# Design review: a minibinder for a UPF0033 domain protein

The target, a UPF0033 domain-containing protein from Emcibacteraceae: MKVNNPADVAGGKSAPLDLDVRGHKCPIPILRLRRCLEGQAAGTYIRITATDPMTQIDIPHFCQQAGHMLIEQTEIGENLYFLIKKTGD

The starting binder, 65 residues long: QKSSEDIIREFKEEARRTGDVSSAYRKYMAIIAEAYKNEPPEELHKAFSAMLKVMLEVAEEMLNQ

Predicted starting complex, target first:
Amino acid sequence: MKVNNPADVAGGKSAPLDLDVRGHKCPIPILRLRRCLEGQAAGTYIRITATDPMTQIDIPHFCQQAGHMLIEQTEIGENLYFLIKKTGD
Amino acid sequence: QKSSEDIIREFKEEARRTGDVSSAYRKYMAIIAEAYKNEPPEELHKAFSAMLKVMLEVAEEMLNQ
């Protein structure tokens, strides 16, 4: 069992953020993710939930290009879930 | 083997002409996958990454209207 809910850290400045992009097609999920990350301090966790299959390609590549950590990538039913940690330090 | 630069150029032209970045991106990512199907996975990932960068630039331009 490897599920650590980022919400468990929600009381601090590095509180996880939920980003719901279900129903959106690329590029919207990546644009929303990038915008969200730009506003956050290093160490912030973002949980993004998507339905567009392209996100399984786009999100890992975006994280690699931008230097952020893809902590978890899971598929639950019809939803694609990604847990990302902003790095910069 | 096909040039990802040519594929990306065609994607940009189609996305700008149609105003539909999402449909153009999906179409041209499939074209990249086909063009690179016999290549090592590393080459496919490089091509996908290059297309992703360009797609985000085009999409951002269109959203700034």
């Amino acid at each position: 069992m490897k599920v650590n809910n980022p919400a468990d850290v929600a009381g601090g400045k590095s509180a996880p953020l939920d980003l719901d992009v279900r129903g959106h097609k690329c590029p919207i999920p990546i644009l929303r993710l990038r915008r969200c990350l730009e506003g956050q301090a290093a160490g912030t966790y973002i949980r993004i939930t998507a339905t567009d299959p392209m996100t399984q390609i786009d999100i890992p590549h975006f994280c690699q290009q931008a230097g952020h950590m893809l902590i978890e990538q899971t598929e639950i039913g019809e939803n694609l879930y990604f847990l990302i940690k902003k790095t910069g330090d | 083997q096909k040039s990802s630069e040519d594929i990306i150029r065609e994607f940009k032209e189609e996305a700008r002409r149609t105003g539909d970045v999402s449909s153009a991106y999906r179409k041209y990512m499939a074209i990249i996958a086909e063009a690179y199907k016999n290549e090592p996975p590393e080459e496919l990932h490089k091509a996908f990454s290059a297309m992703l960068k360009v797609m985000l630039e085009v999409a951002e331009e269109m959203l700034n209207q």

The site combines a hydrophobic surface, formed by target Cys26, Pro27, Ile30, Leu31, Met54, Ile57 and Phe62, with the polar side chains of target Lys25, Arg34, Asp58, His61 and Gln65. The binder meets it with helices 2 and 3. All structures and outcomes here are computed from models of the interface, not measured.

## Helix 3 and its neighbours

The first candidate is E61N, at a helix 3 glutamate with no steady target contact. Against the starting design, it roughly ties on predicted affinity and is not kept. Asn61 makes no steady contact either, which probably explains why losing the charge matters so little.

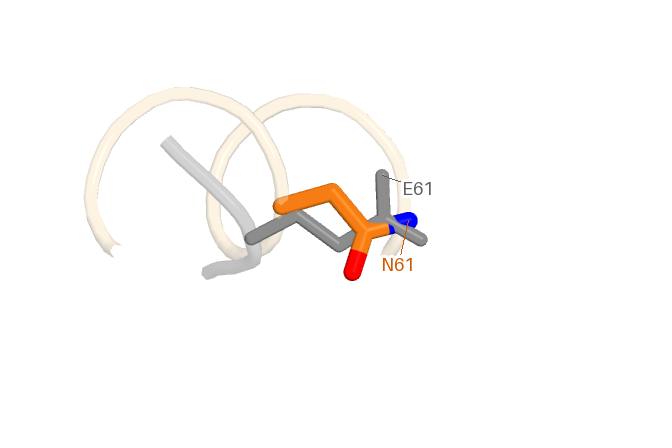
E61N, with no target residue near enough to draw; close-ups show the old side chain in gray, the new one in orange and target residues in blue. These views use one predicted model apiece and draw its polar contacts as dashes; some don't hold up in repeat predictions, and the text doesn't count them.

The binder is changed by S49T+L52Y, both on helix 3. Ser49 makes a backbone hydrogen bond to target Gln65, and Leu52 rests against target Asp58, His61 and Phe62. What follows for predicted binding is severe impairment. The complex can no longer be modelled with confidence. Tyrosine may be too large for the leucine's space, though the threonine could also contribute.

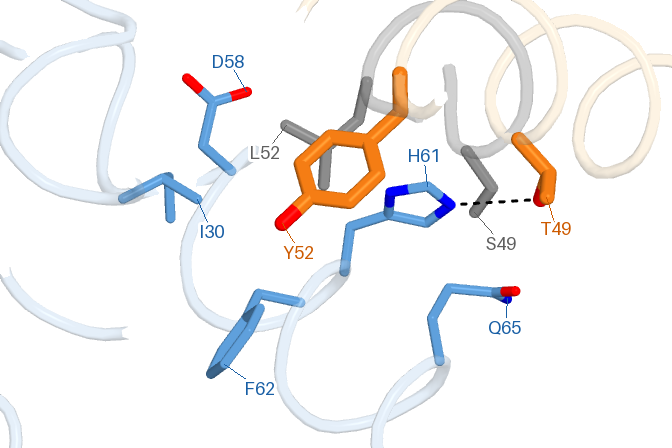
S49T+L52Y with target Ile30, Asp58, His61, Phe62 and Gln65.

R26Y+M55Y replaces Arg26 on helix 2, which forms a salt bridge with target Asp52, and Met55 on helix 3, which lies against target Cys26 and Pro27. Predicted affinity declines sharply, and no reliable bound arrangement emerges. Bulky rings may fit poorly where flexible chains sat, but either substitution could be responsible.

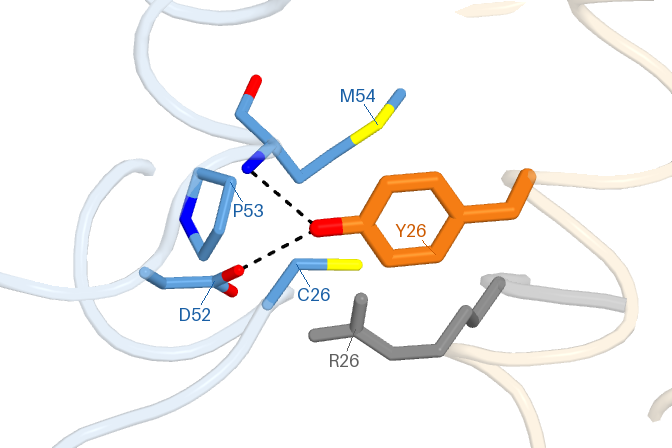
R26Y with target Cys26, Asp52, Pro53 and Met54.

F48D+S49N alters Phe48 on helix 3, which covers target Ile57 and His61, and the serine bonded to target Gln65. Computationally, this candidate binds far less favorably than the starting design. Its placement is uncertain. Aspartate may be too short to replace the ring's packing, although its effect cannot be separated from the asparagine's.

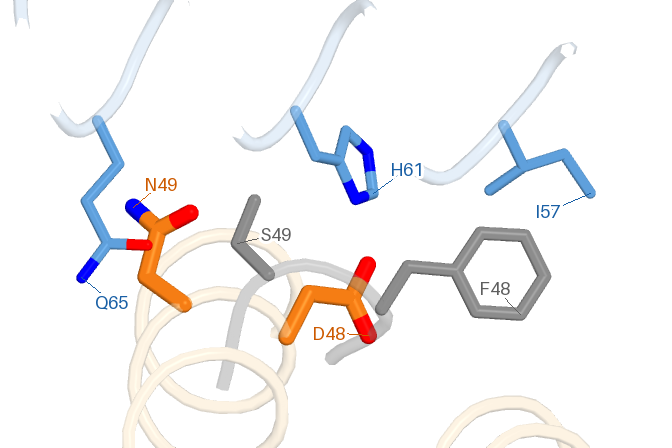
F48D+S49N with target Ile57, His61 and Gln65.

L56K puts lysine in place of a helix 3 leucine that touches target Ile30 and Leu31. In predicted binding, the advantage goes to the starting design by a wide margin. The candidate finds no convincing position on the target, probably because burying a charge against these hydrocarbon side chains is costly.

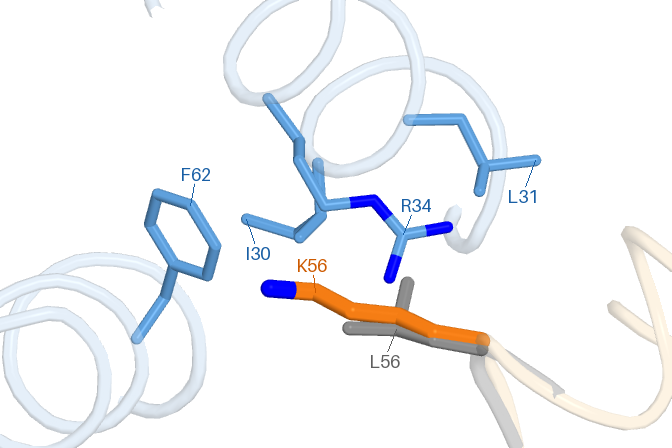
L56K laid onto the earlier design's pose, with target Ile30, Leu31, Arg34 and Phe62.

## Around target Asp58, His61 and Gln65

Y25H changes a helix 2 tyrosine that contacts target Cys26, Met54 and Asp58 and hydrogen-bonds to the aspartate. Against the starting design, it wins on predicted affinity and becomes the best design so far. His25 keeps the hydrogen bond and the packing on Met54 and Asp58, but leaves Cys26. Binder Ser22 gains contact with target Lys25, while binder Arg26 loses its salt bridge and Met55 its contact with target Cys26. The smaller ring may serve Asp58 with less crowding, though these mixed changes do not clearly explain the gain.

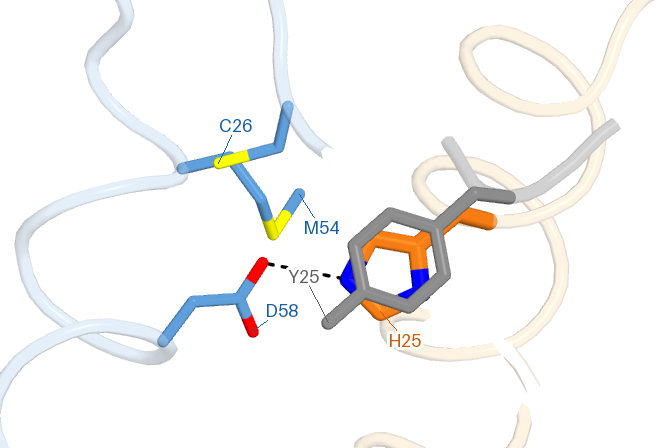
Y25H with target Cys26, Met54 and Asp58.

With Y25H in place, the binder is changed by H45N, at a helix 3 histidine that touches and hydrogen-bonds to target His61. The computed result is essentially no net effect on binding, and the substitution is dropped. Asn45 keeps the contact without the hydrogen bond, suggesting that this bond adds little.

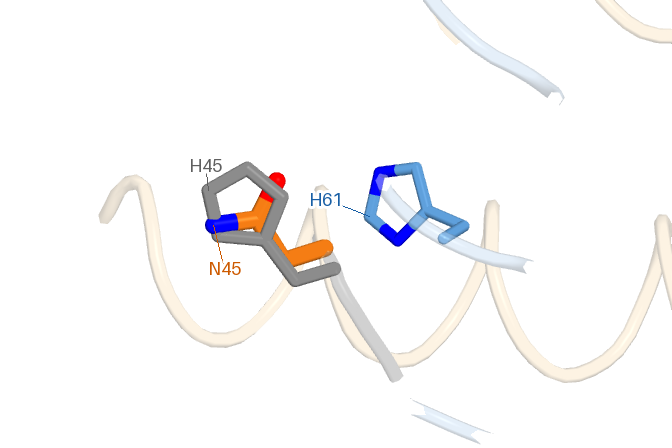
H45N with target His61.

R26E+K53E reverses two charges: Arg26 now leans on target Met54, and Lys53 on helix 3 grazes target Gln65. Predicted affinity falls steeply. Glu26 has no steady partner, and although Glu53 hydrogen-bonds to Gln65, binder Ser49 loses its backbone bond to that residue. Repulsion between Glu26 and nearby target Asp52 is one possible cause, but neither substitution is tested alone.

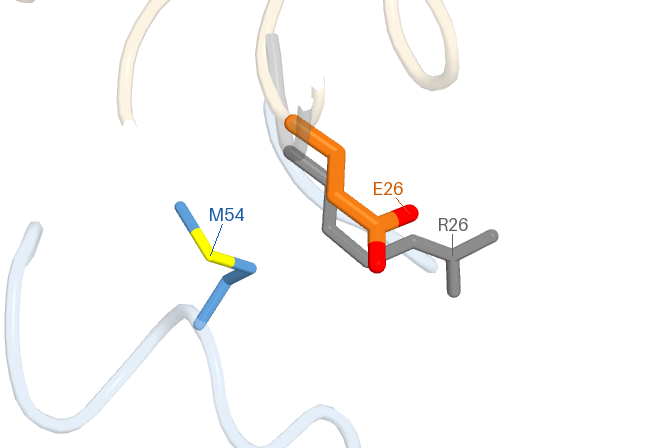
R26E with target Met54.

K53L changes only the lysine that brushes target Gln65. Computationally, it binds comparably to the best design so far, which stays unchanged. Leu53 sits more fully against Gln65, but a hydrophobic contact with a polar amide probably offers little.

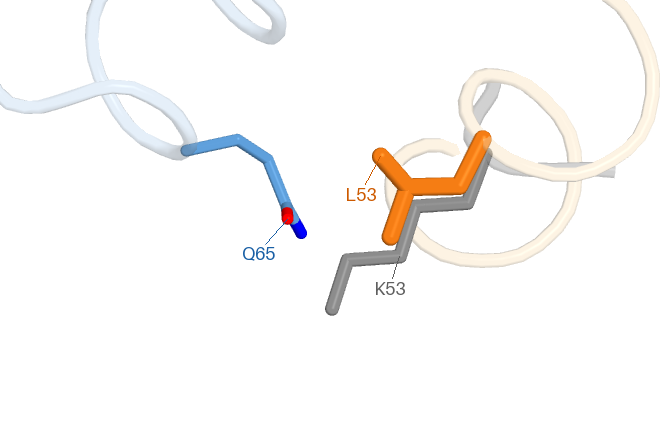
K53L with target Gln65.

L52Q+K53F replaces that lysine again, along with the leucine set against target Asp58, His61 and Phe62. The predicted advantage lies heavily with the best design so far. No dependable complex is obtained. A polar amide may be a poor substitute for leucine beside Phe62, though Phe53 may share the blame.

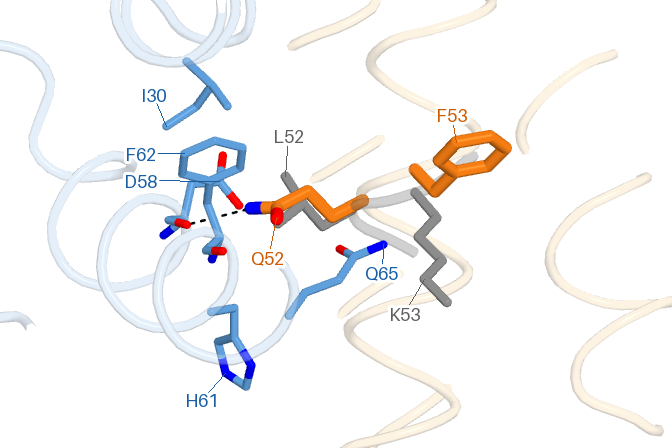
L52Q+K53F with target Ile30, Asp58, His61, Phe62 and Gln65.

F48N+E60N removes the ring over target Ile57 and His61 and the helix 3 glutamate paired with target Arg34. Against the best design so far, it loses on predicted affinity. Asn48 reaches only His61, and Asn60 trades the salt bridge for a hydrogen bond. Binder His25 also stops packing against target Asp58, and binder His45 loses its hydrogen bond. Shorter reach at position 48 and the lost charge pair are both plausible costs.

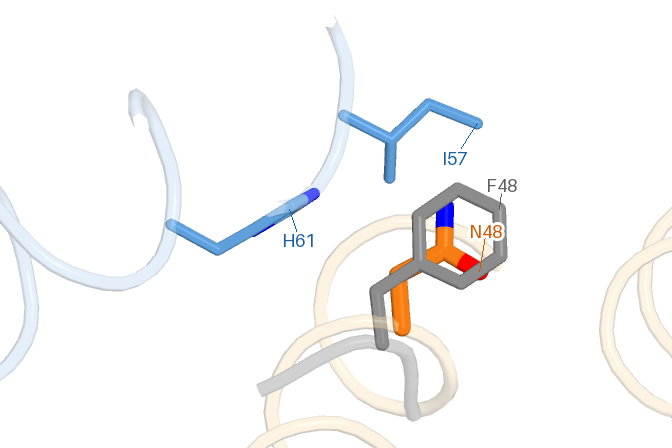
F48N with target Ile57 and His61.

## The hydrophobic centre

The binder is changed by L52N alone, at the leucine contacting target Asp58, His61 and Phe62. What follows is a large impairment of predicted binding, with no trustworthy placement on the target. Together with the tyrosine and glutamine candidates, this suggests that the position needs a nonpolar side chain of about leucine's size.

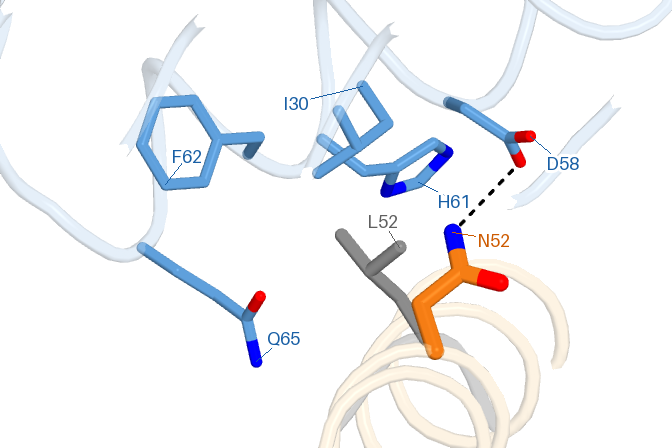
L52N with target Ile30, Asp58, His61, Phe62 and Gln65.

A59V enlarges a helix 3 alanine that touches target Pro27. Predicted affinity holds about steady, and alanine stays. Val59 adds contact with target Leu31, and binder Arg26 regains its salt bridge. However, binder Val21, Ser22 and Leu56 lose contact with target Pro27, Lys25 and Leu31, respectively, so gains and losses appear to cancel.

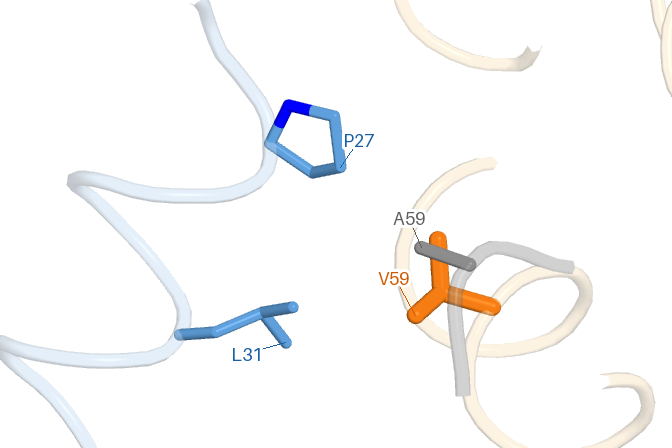
A59V with target Pro27 and Leu31.

S22A+L56R alters Ser22 on helix 2, which touches target Lys25 and hydrogen-bonds to the backbone of target Cys26, and the leucine on target Ile30 and Leu31. Computationally, it binds much less favorably than the best design so far. Its bound position is unresolved. As with L56K, a charge on the hydrophobic patch is a likely cause, and losing the serine hydroxyl may add to it.

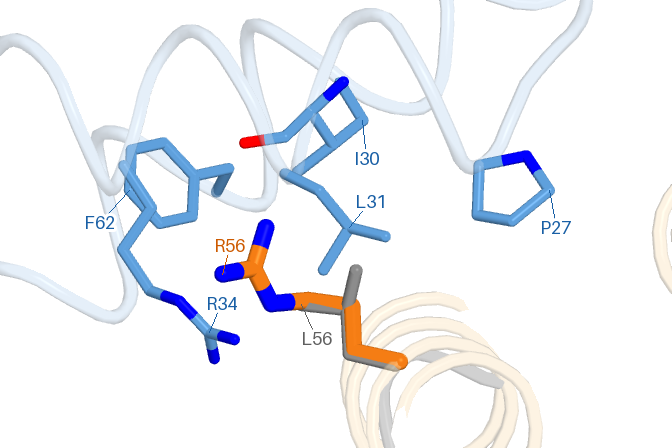
L56R laid onto the earlier design's pose, with target Pro27, Ile30, Leu31, Arg34 and Phe62.

## Along the target helix from Met54 to Gln65

F48S+M55I replaces the ring on target Ile57 and His61 and the methionine on target Pro27. The best design so far holds a large advantage in predicted binding. Ile55 keeps the Pro27 contact, but Ser48 hardly reaches His61. Binder His25 shifts its packing from target Asp58 to Cys26 and Pro27, while binder Ser22 and Arg26 lose target Lys25 and Met54, respectively. Serine's short reach may unsettle the interface, though the isoleucine cannot be excluded.

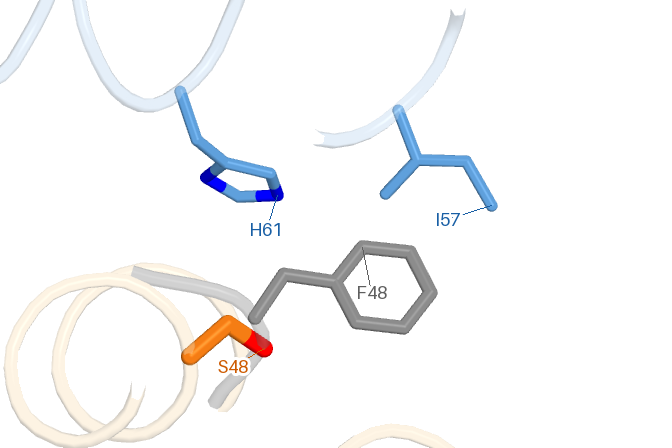
F48S with target Ile57 and His61.

M29W enlarges a helix 2 methionine lying on target Met54 and Ile57. Against the best design so far, it loses heavily on predicted affinity. Trp29 touches the same residues, and binder Glu60 gains a salt bridge with target Arg35. Binder His45 and Ser49, however, lose their hydrogen bonds to target His61 and Gln65. These distant changes suggest that the bulky indole tilts the binder.

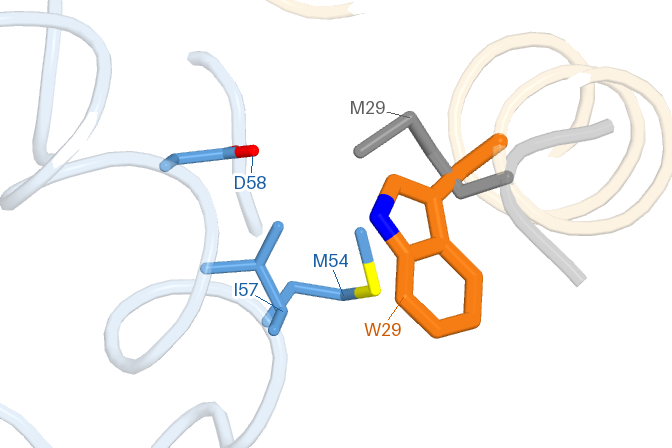
M29W with target Met54, Ile57 and Asp58.

The binder is changed by Y28H+F48E. Tyr28 on helix 2 has no steady target contact, while Phe48 covers target Ile57 and His61. What follows is a large enhancement of predicted binding, and both substitutions join Y25H in the best design so far. His28 also lacks a steady contact, but Glu48 keeps both of the ring's partners and hydrogen-bonds to His61. Binder Ser49 adds a hydrogen bond to target Gln65, Met55 regains target Cys26, and Ser22 loses target Lys25. Glutamate seems long enough to pack while presenting a polar tip, a reach that aspartate, asparagine and serine lack. An indirect contribution from His28 remains possible.

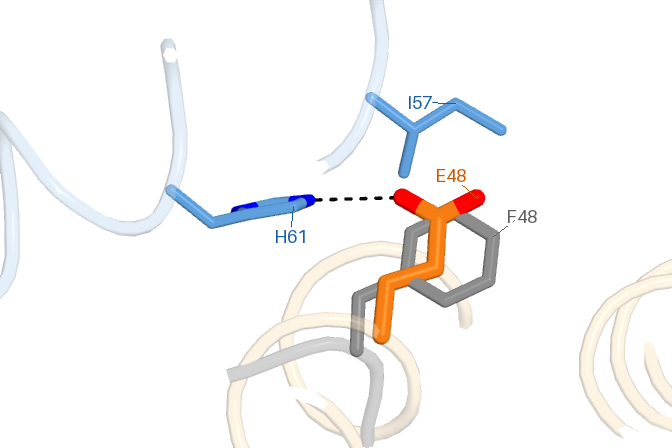
F48E with target Ile57 and His61.

S49N+M55L changes the serine bonded to target Gln65 and the methionine against target Cys26 and Pro27. Relative to the new best design, predicted affinity declines. Asn49 keeps the bonds to Gln65 and also touches and hydrogen-bonds to target His61, while Leu55 loses Cys26. The added polar contact may not repay the lost packing, though the two effects are not separated.

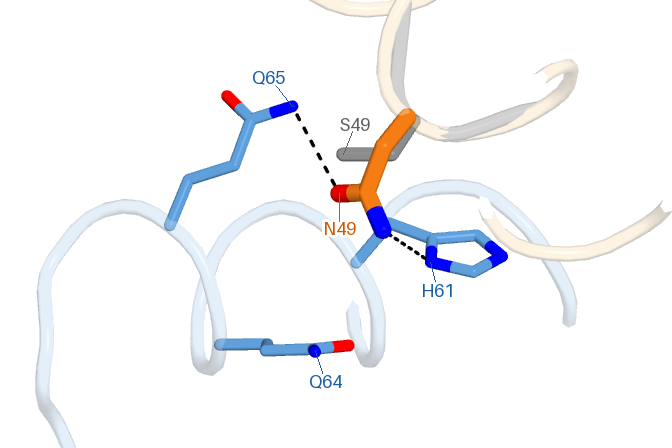
S49N with target His61, Gln64 and Gln65.

## The whole interface

The best design overall carries Y25H+Y28H+F48E. Its interface is modelled with confidence, and it is predicted to bind far better than the starting design.

Its sequence: QKSSEDIIREFKEEARRTGDVSSAHRKHMAIIAEAYKNEPPEELHKAESAMLKVMLEVAEEMLNQ

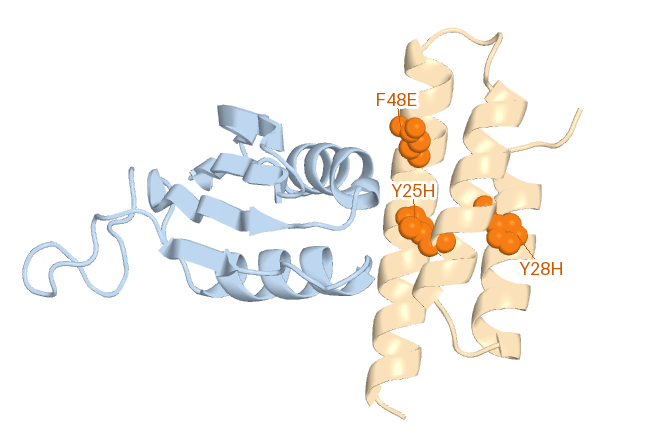
The final complex, with the target in pale blue, the binder in pale orange and the side chains of Y25H+Y28H+F48E as orange spheres.

The predictions favor a nonpolar centre on helix 3. Binder Leu52 fits among target Ile30, Asp58, His61 and Phe62, and Leu56 covers target Ile30 and Leu31. Flexible methionines flank them, binder Met29 on target Met54 and Ile57 and binder Met55 on target Cys26 and Pro27. Binder Val21 and Ala59 add small hydrophobic contacts with that proline.

Around this centre, they favor polar side chains of suitable reach: binder Ser22 for the target Cys26 backbone, His25 for target Asp58, Ser49 for target Gln65 and Glu60 for target Arg34. Binder Glu48 spans target Ile57 and His61, and is best kept with His28, since the two are tested only together. Binder positions 45, 53, 59 and 61 each tolerate a substitution without clear gain.

The predictions argue against positive charge at binder position 56, polar side chains at 52 and tryptophan at 29. Less directly, paired substitutions warn against tyrosine at 52, short side chains at 48, and glutamate or tyrosine at 26. Above all, they favor adding hydrogen bonds only where the existing hydrophobic packing largely survives.